Target, tRNA threonylcarbamoyladenosine biosynthesis protein TsaE from Candidatus Uhrbacteria: MKKRIVSHSERETFAFAKAFAKTLRGGTVVGLIGDLGSGKTTFVRGLARALGIRESVRSPTFTLMHVHRIRNSKLGFRVLIHVDAYRLRNERELEEIGIGEFLGKPDTVVLIEWADRVRGVLQKTKKIRRLHFFHETDPQKRRIEET

Starting binder, a 72-residue minibinder: EDDLEDKIADLEAKLEVVRRLSRATSRYSRRARRRGRPSPASRRRLRRVRRRYLRFIRALRREIDRLERRAR

A model of the two together, with the target as the first chain:
């Protein structure tokens, strides 16, 4: 899988998310890092679609999280938890909402937008993957890098 | 009918996760209290989170009940 892409459209971001989905395993925590409008939520929608999630996916900024069932048993996990850490001040607040219960659990994948706000808690999880989202000089372009 | 069963399964999965979140928050609150961490702001946040999860649980159960009646 490519570690870096430049996306010119929602369709290209969805294609990257589909390729990323094929490499996901249960117990993985995916941290999404980037400024507002850099493509994080578009990526999550593409990922959810690739995982067979039918319900509408939006950033859970005000609700803190959304929970999605995974129908495809071949993936080896049953639940996707989508978290937005934008309004969290630190990793203690992530524990206060109970997300720590699911980090590293083999039946679960956790996606965290604004993951740099909770970096300390993520360091406890061995299976972490980080995606960085950047604006480019061309306002239609976004750059996505896995580190 | 298969569509209704799928929707019910989705809601049941959400309900299970929210119940686990609610229990995890309660465990955290008890541990913080034993450690003498009585911050009024922290206690308010924990109460707000707990109320939100209980609200979610009730709403999910109502929706499951509603869909189960349609499936009959």
């Amino acid at each position: 899988m490519k570690k870096r892409i430049v996306s010119h459209s929602e369709r290209e971001t969805f294609a990257f998310a589909k390729a990323f989905a094929k490499t996901l395993r249960g117990g993985t925590v995916v941290g999404l890092i980037g400024d507002l409008g850099s493509g994080k939520t578009t990526f999550v929608r593409g990922l959810a679609r690739a995982l067979g999630i039918r319900e509408s996916v939006r950033s859970p900024t005000f609700t803190l999280m959304h929970v999605h069932r995974i129908r495809n048993s071949k993936l080896g996990f049953r639940v996707l938890i989508h978290v937005d850490a934008y309004r969290l001040r630190n990793e203690r607040e992530l524990e206060e909402i109970g997300i720590g219960e699911f980090l590293g659990k083999p039946d679960t994948v956790v996606l965290i937008e604004w993951a740099d706000r909770v970096r300390g808690v993520l360091q406890k999880t061995k299976k972490i993957r980080r995606l960085h989202f950047f604006h480019e000089t061309d306002p239609q372009k976004r750059r996505i890098e896995e580190t | 009918e298969d569509d209704l069963e799928d929707k019910i399964a989705d809601l049941e999965a959400k309900l299970e996760v929210v119940r686990r979140l609610s229990r995890a928050t309660s465990r955290y609150s008890r541990r913080a209290r034993r450690r003498g961490r009585p911050s009024p702001a922290s206690r308010r946040r924990l109460r707000r989170v707990r109320r939100r999860y209980l609200r979610f649980i009730r709403a999910l159960r109502r929706e499951i009940d509603r869909l189960e009646r349609r499936a009959r």

The site runs from a basic patch on the target (R54, R69, R71), across a hydrophobic surface (M65, V67, V79, I97, F102), to an acidic edge (E95, E96, E101). The binder's first helix spans all three regions, and its second lies against target E96 and I97. All structures and binding outcomes here are computed estimates, not measurements. Each step makes replacements in the parent sequence, the best design up to that point.

## Step 1: D10E

The D10E variant is predicted to fall far short of the parent sequence. In the first helix, D10 forms salt bridges with target R69 and R71. Glutamate still rests against R69 but loses these pairings and sits near the like charge of target E55. Binder D6 and A9 also lose contacts with R69. The charge is unchanged, so the extra methylene probably misplaces the carboxylate.

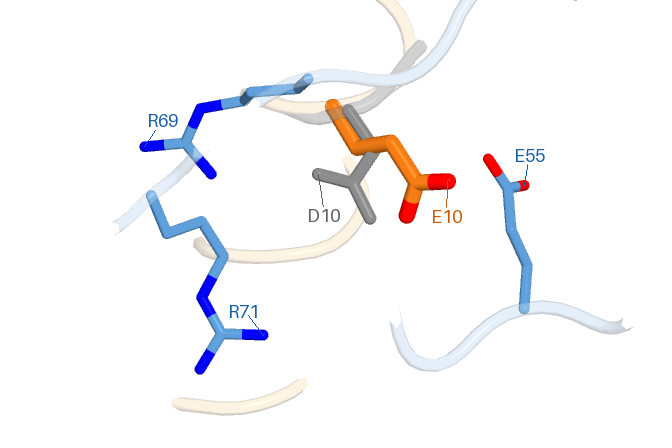
D10E beside target E55, R69 and R71, with the old side chain gray, the new one orange and target residues blue. These views use one predicted model apiece and draw its polar contacts as dashes; only those that persist from model to model count as bonds in the text.

## Step 2: D6L/K14Y/R20Y/L21I

Given D6L/K14Y/R20Y/L21I, predicted binding drops sharply, and no reliable complex emerges. In the parent, D6 pairs with the target's basic patch, K14 with target E55 and R20 with target E101, while L21 lies on the hydrophobic surface. Removing these complementary charges plausibly contributes, although no replacement is isolated.

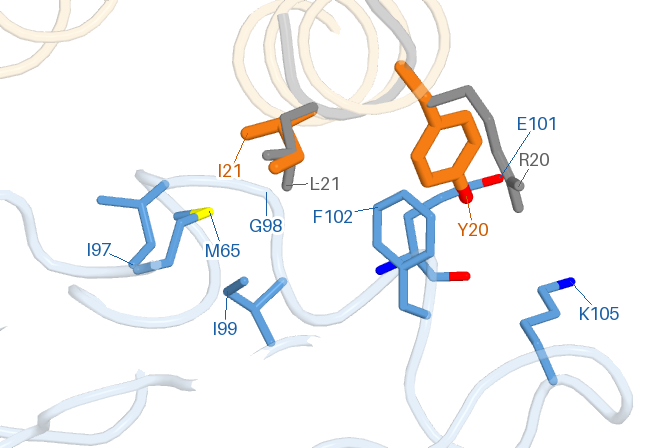
R20Y and L21I, overlaid on the parent's pose, near target M65, I99, E101 and F102.

## Step 3: V17P

Carrying V17P, the binder is expected to attach much less firmly, and its position becomes uncertain. V17 nestles against target V67, V79 and F102. Proline lacks a backbone amide hydrogen and probably distorts the first helix in the middle of its binding face.

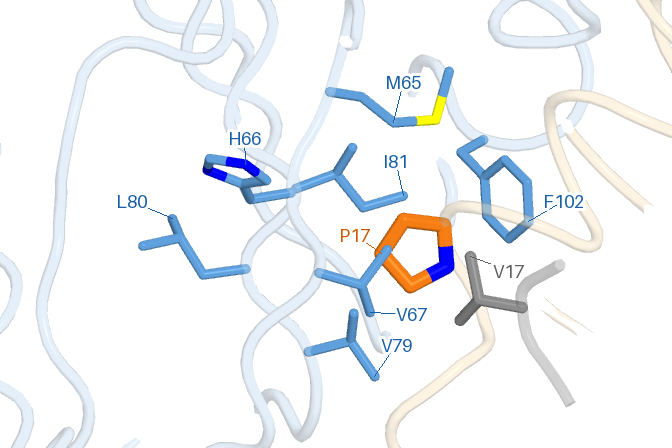
V17P, overlaid on the parent's pose, near target V67, V79 and F102.

## Step 4: R20N/R27I/R45K

The R20N/R27I/R45K combination is modelled as far looser than the parent, with no dependable placement. Binder R20 and R27 pair with target E101, and R45 in the second helix pairs with target E93 and E96. Only lysine keeps the positive charge, so the binder presumably matches the acidic edge less well.

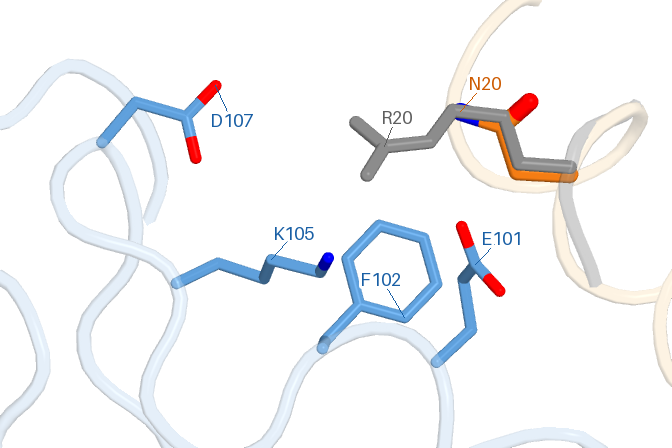
R20N, overlaid on the parent's pose, near target E101, F102 and D107.

## Step 5: E63M

With E63M, the binder is predicted to bind more tightly, and this variant becomes the parent. Neither side chain at this second-helix position makes steady contact with the target. Elsewhere, binder K14 gains a hydrogen bond to the backbone of target V67, while D10 comes near the like charge of target E55. Any benefit appears indirect.

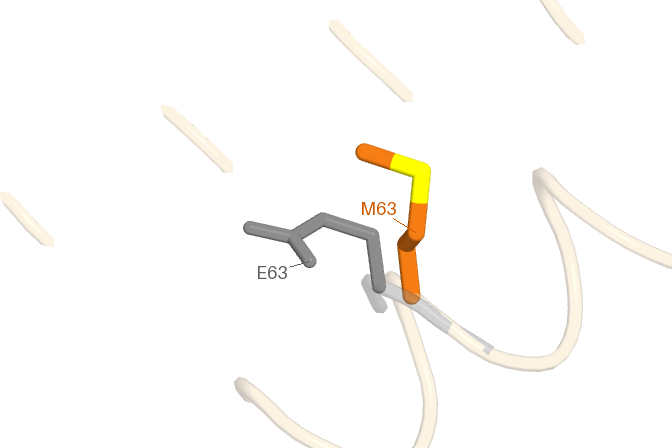
E63M, with no target residue close enough to be drawn.

## Step 6: A24G/R27L/Y28L/V49L

The A24G/R27L/Y28L/V49L variant greatly underperforms the parent in predicted binding and has no well-defined position. In the parent, A24 touches target G98 and E101, R27 pairs with E101, Y28 covers target E95 and E96, and V49 meets target I97. A helix loosened by glycine, a missing charge or altered packing could each be responsible.

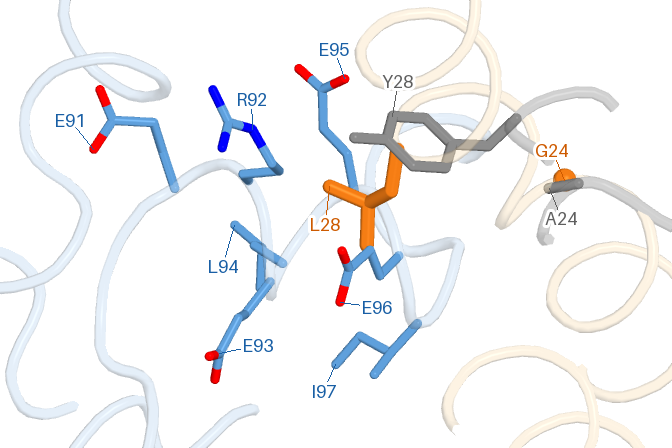
Y28L and A24G, overlaid on the parent's pose, near target E95, E96 and I97.

## Step 7: A9L/E16D/P38A/F56T

Given A9L/E16D/P38A/F56T, predicted binding rises, and all four replacements are carried forward. Like alanine, L9 lies against target R69, possibly covering more of its aliphatic stem. Binder positions 16, 38 (in the loop) and 56 have no steady target contact before or after, and R20 loses its salt bridge to target E101. The contacts do not clearly explain the gain.

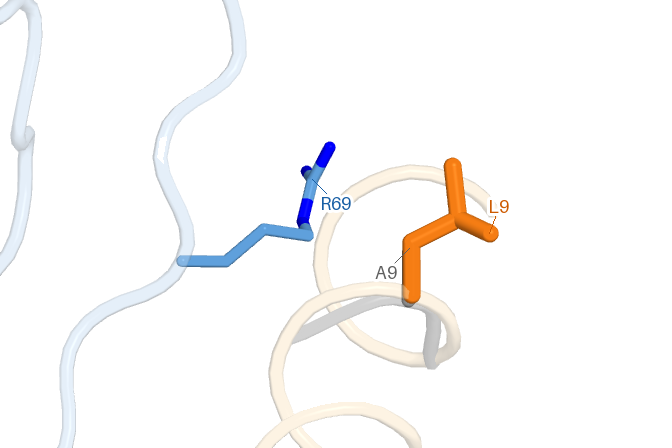
A9L beside target R69.

## Step 8: D10A/R20I/V49E

Carrying D10A/R20I/V49E, the binder is expected to hold far less firmly, and it cannot be placed reliably. Alanine cannot reproduce the salt bridges from D10 to target R69 and R71, and isoleucine replaces an arginine lying on target F102. Glutamate puts a charge where V49 meets nonpolar target I97. Their separate costs are unknown.

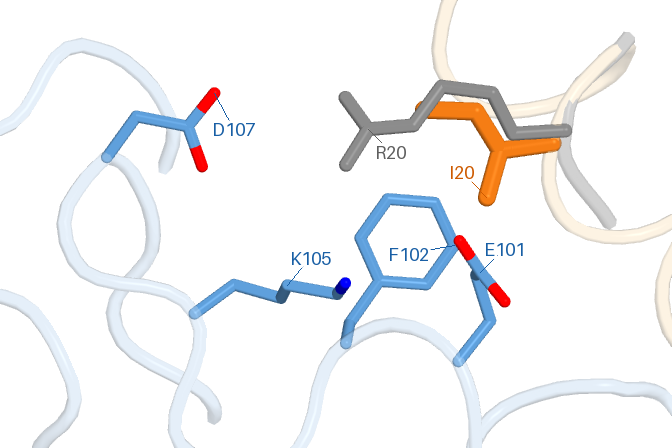
R20I, overlaid on the parent's pose, near target E101, F102 and D107.

## Step 9: D6G/Y28E/R52H

The D6G/Y28E/R52H combination is modelled as much looser than the parent, without a trustworthy pose. Glycine removes the carboxylate facing the target's basic patch, and histidine replaces an arginine touching target T63. Glutamate substitutes for the ring lying on target E95 and E96, where it would probably be repelled.

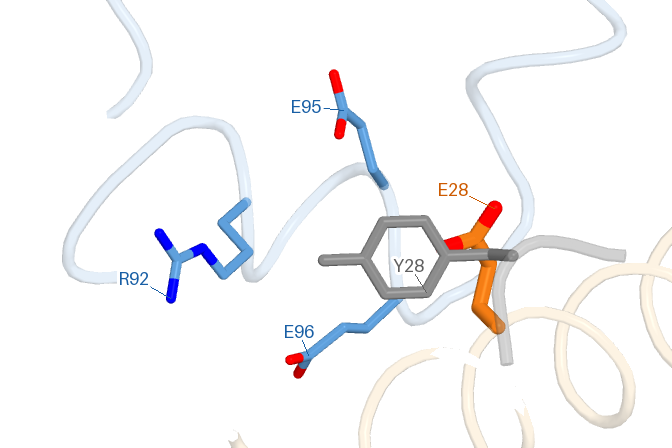
Y28E near target R92, E95 and E96.

## Step 10: K7Q

With K7Q, the binder is predicted to bind about as well as the parent, which is retained. Neither lysine nor glutamine at this first-helix position steadily touches the target, consistent with the neutral result. Binder L21 loses contact with target I99 at no evident cost.

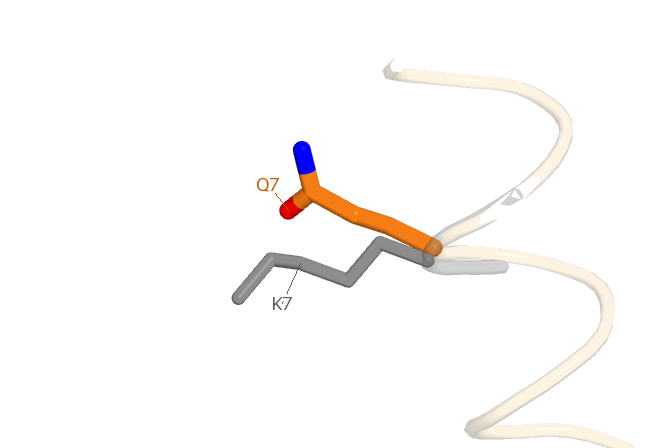
K7Q, with no target residue near enough to be shown.

## Step 11: K14F/L46M/Y53N

The K14F/L46M/Y53N variant's predicted binding falls well below the parent's. F14 lies against target V67, H68, R69 and V79 but gives up lysine's salt bridge to target E55 and hydrogen bond to the V67 backbone. M46 touches target I97 as well as E96, whereas N53 loses tyrosine's packing and backbone hydrogen bond with I97. The binder shifts, and its D6 separates from target R54 and R69. The new contacts apparently cannot make up for those lost.

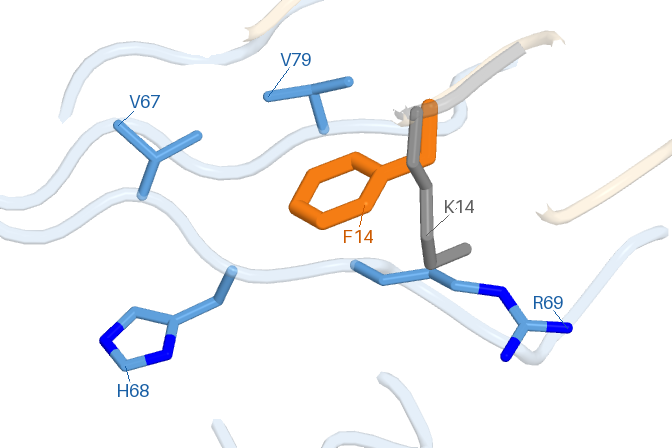
K14F near target V67, H68, R69 and V79, with the parent overlaid on the new pose.

## Step 12: D6A/R27M/Y28H/R52I

Given D6A/R27M/Y28H/R52I, predicted binding drops steeply. A6 keeps the backbone hydrogen bond to target R69 but has no charge for the basic patch. M27 and I52 lose contact with target E101 and T63, respectively. H28 touches target E95 and hydrogen-bonds to its backbone but leaves E96. Losing salt bridges at both ends of the site is a likely contributor.

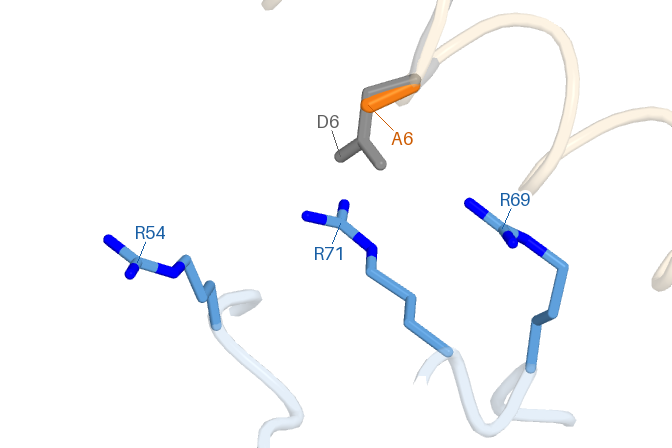
D6A beside target R54, R69 and R71.

## Step 13: L9V/V17D/L46Y/R52H

Carrying L9V/V17D/L46Y/R52H, the binder is expected to attach far more weakly, with no reliable pose. In the parent, L9, L46 and R52 rest on target R69, E96 and T63, respectively. Aspartate at binder position 17 would bury a charge among target V67, V79 and F102, a plausible cause that this combination cannot confirm.

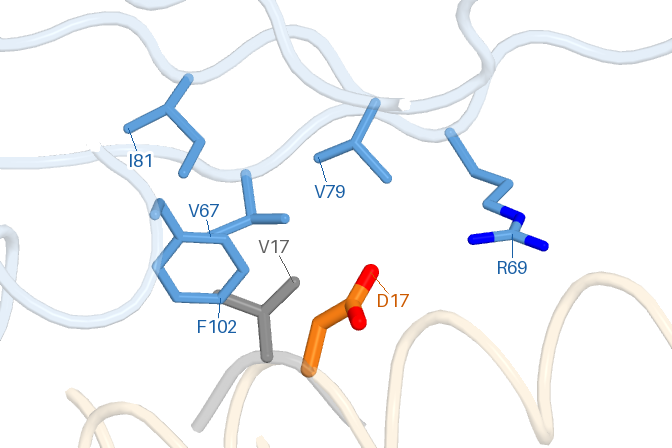
V17D near target V67, V79 and F102.

## Step 14: V17E/L21F/T25M

The V17E/L21F/T25M combination is modelled as far looser than the parent, and its placement is unresolved. A carboxylate again faces the hydrophobic surface. Phenylalanine may crowd the space L21 fills among target M65, G98, I99 and F102, and methionine lacks the hydroxyl with which T25 can bond to the backbone of target E96.

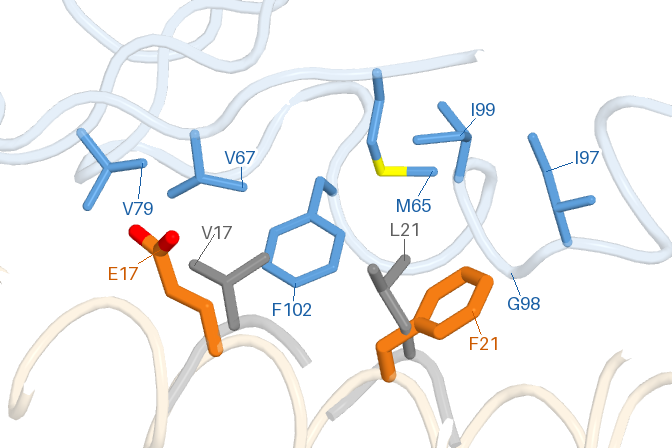
L21F and V17E, overlaid on the parent's pose, near target M65, V67, V79 and F102.

## Step 15: K7Q/E12Q/V18A

With K7Q/E12Q/V18A, the binder is predicted to bind more tightly, and this variant becomes the parent. Previously none of these first-helix positions made steady target contact. Now Q7 meets target S56 and V57, and A18 meets target F62, while Q12 stays clear. Binder D10, L11 and K14 also gain contacts with this target loop, and D10 no longer sits near target E55.

The smaller alanine may let the loop settle against the helix. K7Q alone was neutral in step 10, so the gain seems to need at least one of the other replacements.

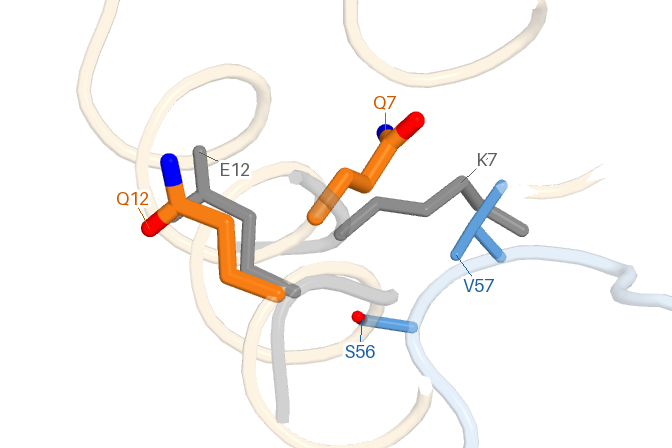
K7Q and E12Q, shown with target S56 and V57.

## Step 16: A59E

The A59E variant's predicted binding parallels that of the parent, which is retained. Both side chains at this second-helix position touch target P60. Glutamate may preserve the contact through its aliphatic portion while leaving its charge in solvent.

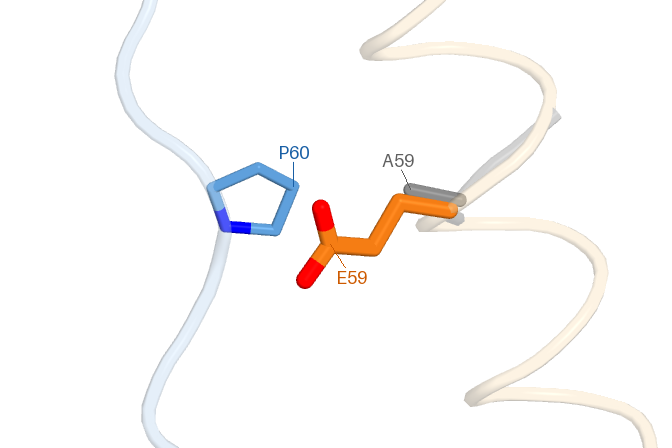
A59E beside target P60.

## Step 17: D10S/A18K/Y28V/R52H

Given D10S/A18K/Y28V/R52H, predicted binding drops, and the parent stands. S10 trades salt bridges to target R69 and R71 for hydrogen bonds. K18 leaves target F62 and only grazes M65 and V67, V28 keeps target E96 but loses E95, and H52 gives up a marginal contact with target T63. Binder Q7 also parts from target S56 and V57. Weaker charge pairing and a looser fit to the loop may both contribute.

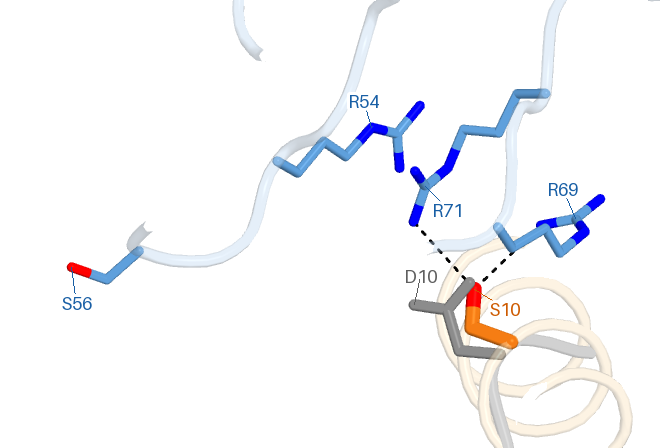
D10S near target R54, S56, R69 and R71.

## The final design

The best design overall comes from step 15: EDDLEDQILDLQAKLDVARRLSRATSRYSRRARRRGRASPASRRRLRRVRRRYLRTIRALRRMIDRLERRAR

It carries K7Q/A9L/E12Q/E16D/V18A/P38A/F56T/E63M and is predicted to bind far better than the starting binder, with a confidently modelled interface.

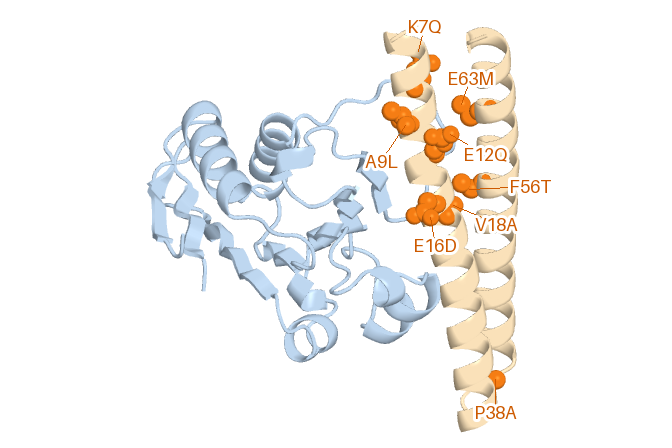
The final complex, with the target pale blue, the binder pale orange and the side chains that differ from the start as orange spheres.

## What the target favors

The predictions favor a binder whose first helix matches each region of the site. Aspartates at binder positions 6 and 10 suit the target's basic patch, and even glutamate is a poor substitute at 10. Nonpolar V17 and L21 cover the hydrophobic center. K14 pairs with target E55, and R20, R27 and R45 meet the acidic edge. Binder T25, Y28, L46, V49 and Y53 add packing or backbone hydrogen bonds around target E95 to I97.

The best design also engages the target loop from S56 to F62, through binder Q7, L11 and a small A18 on the first helix and T56, A59, L60 and M63 on the second. Every modelled improvement retains the original charged anchors and central hydrophobic residues, and comes from changes around them.

The predictions disfavor proline or acidic residues at binder position 17, removal of the paired charges, and an acid facing target E95 and E96. Only D10E and V17P are shown to be unfavorable on their own; the other cautions are inferred from combined replacements.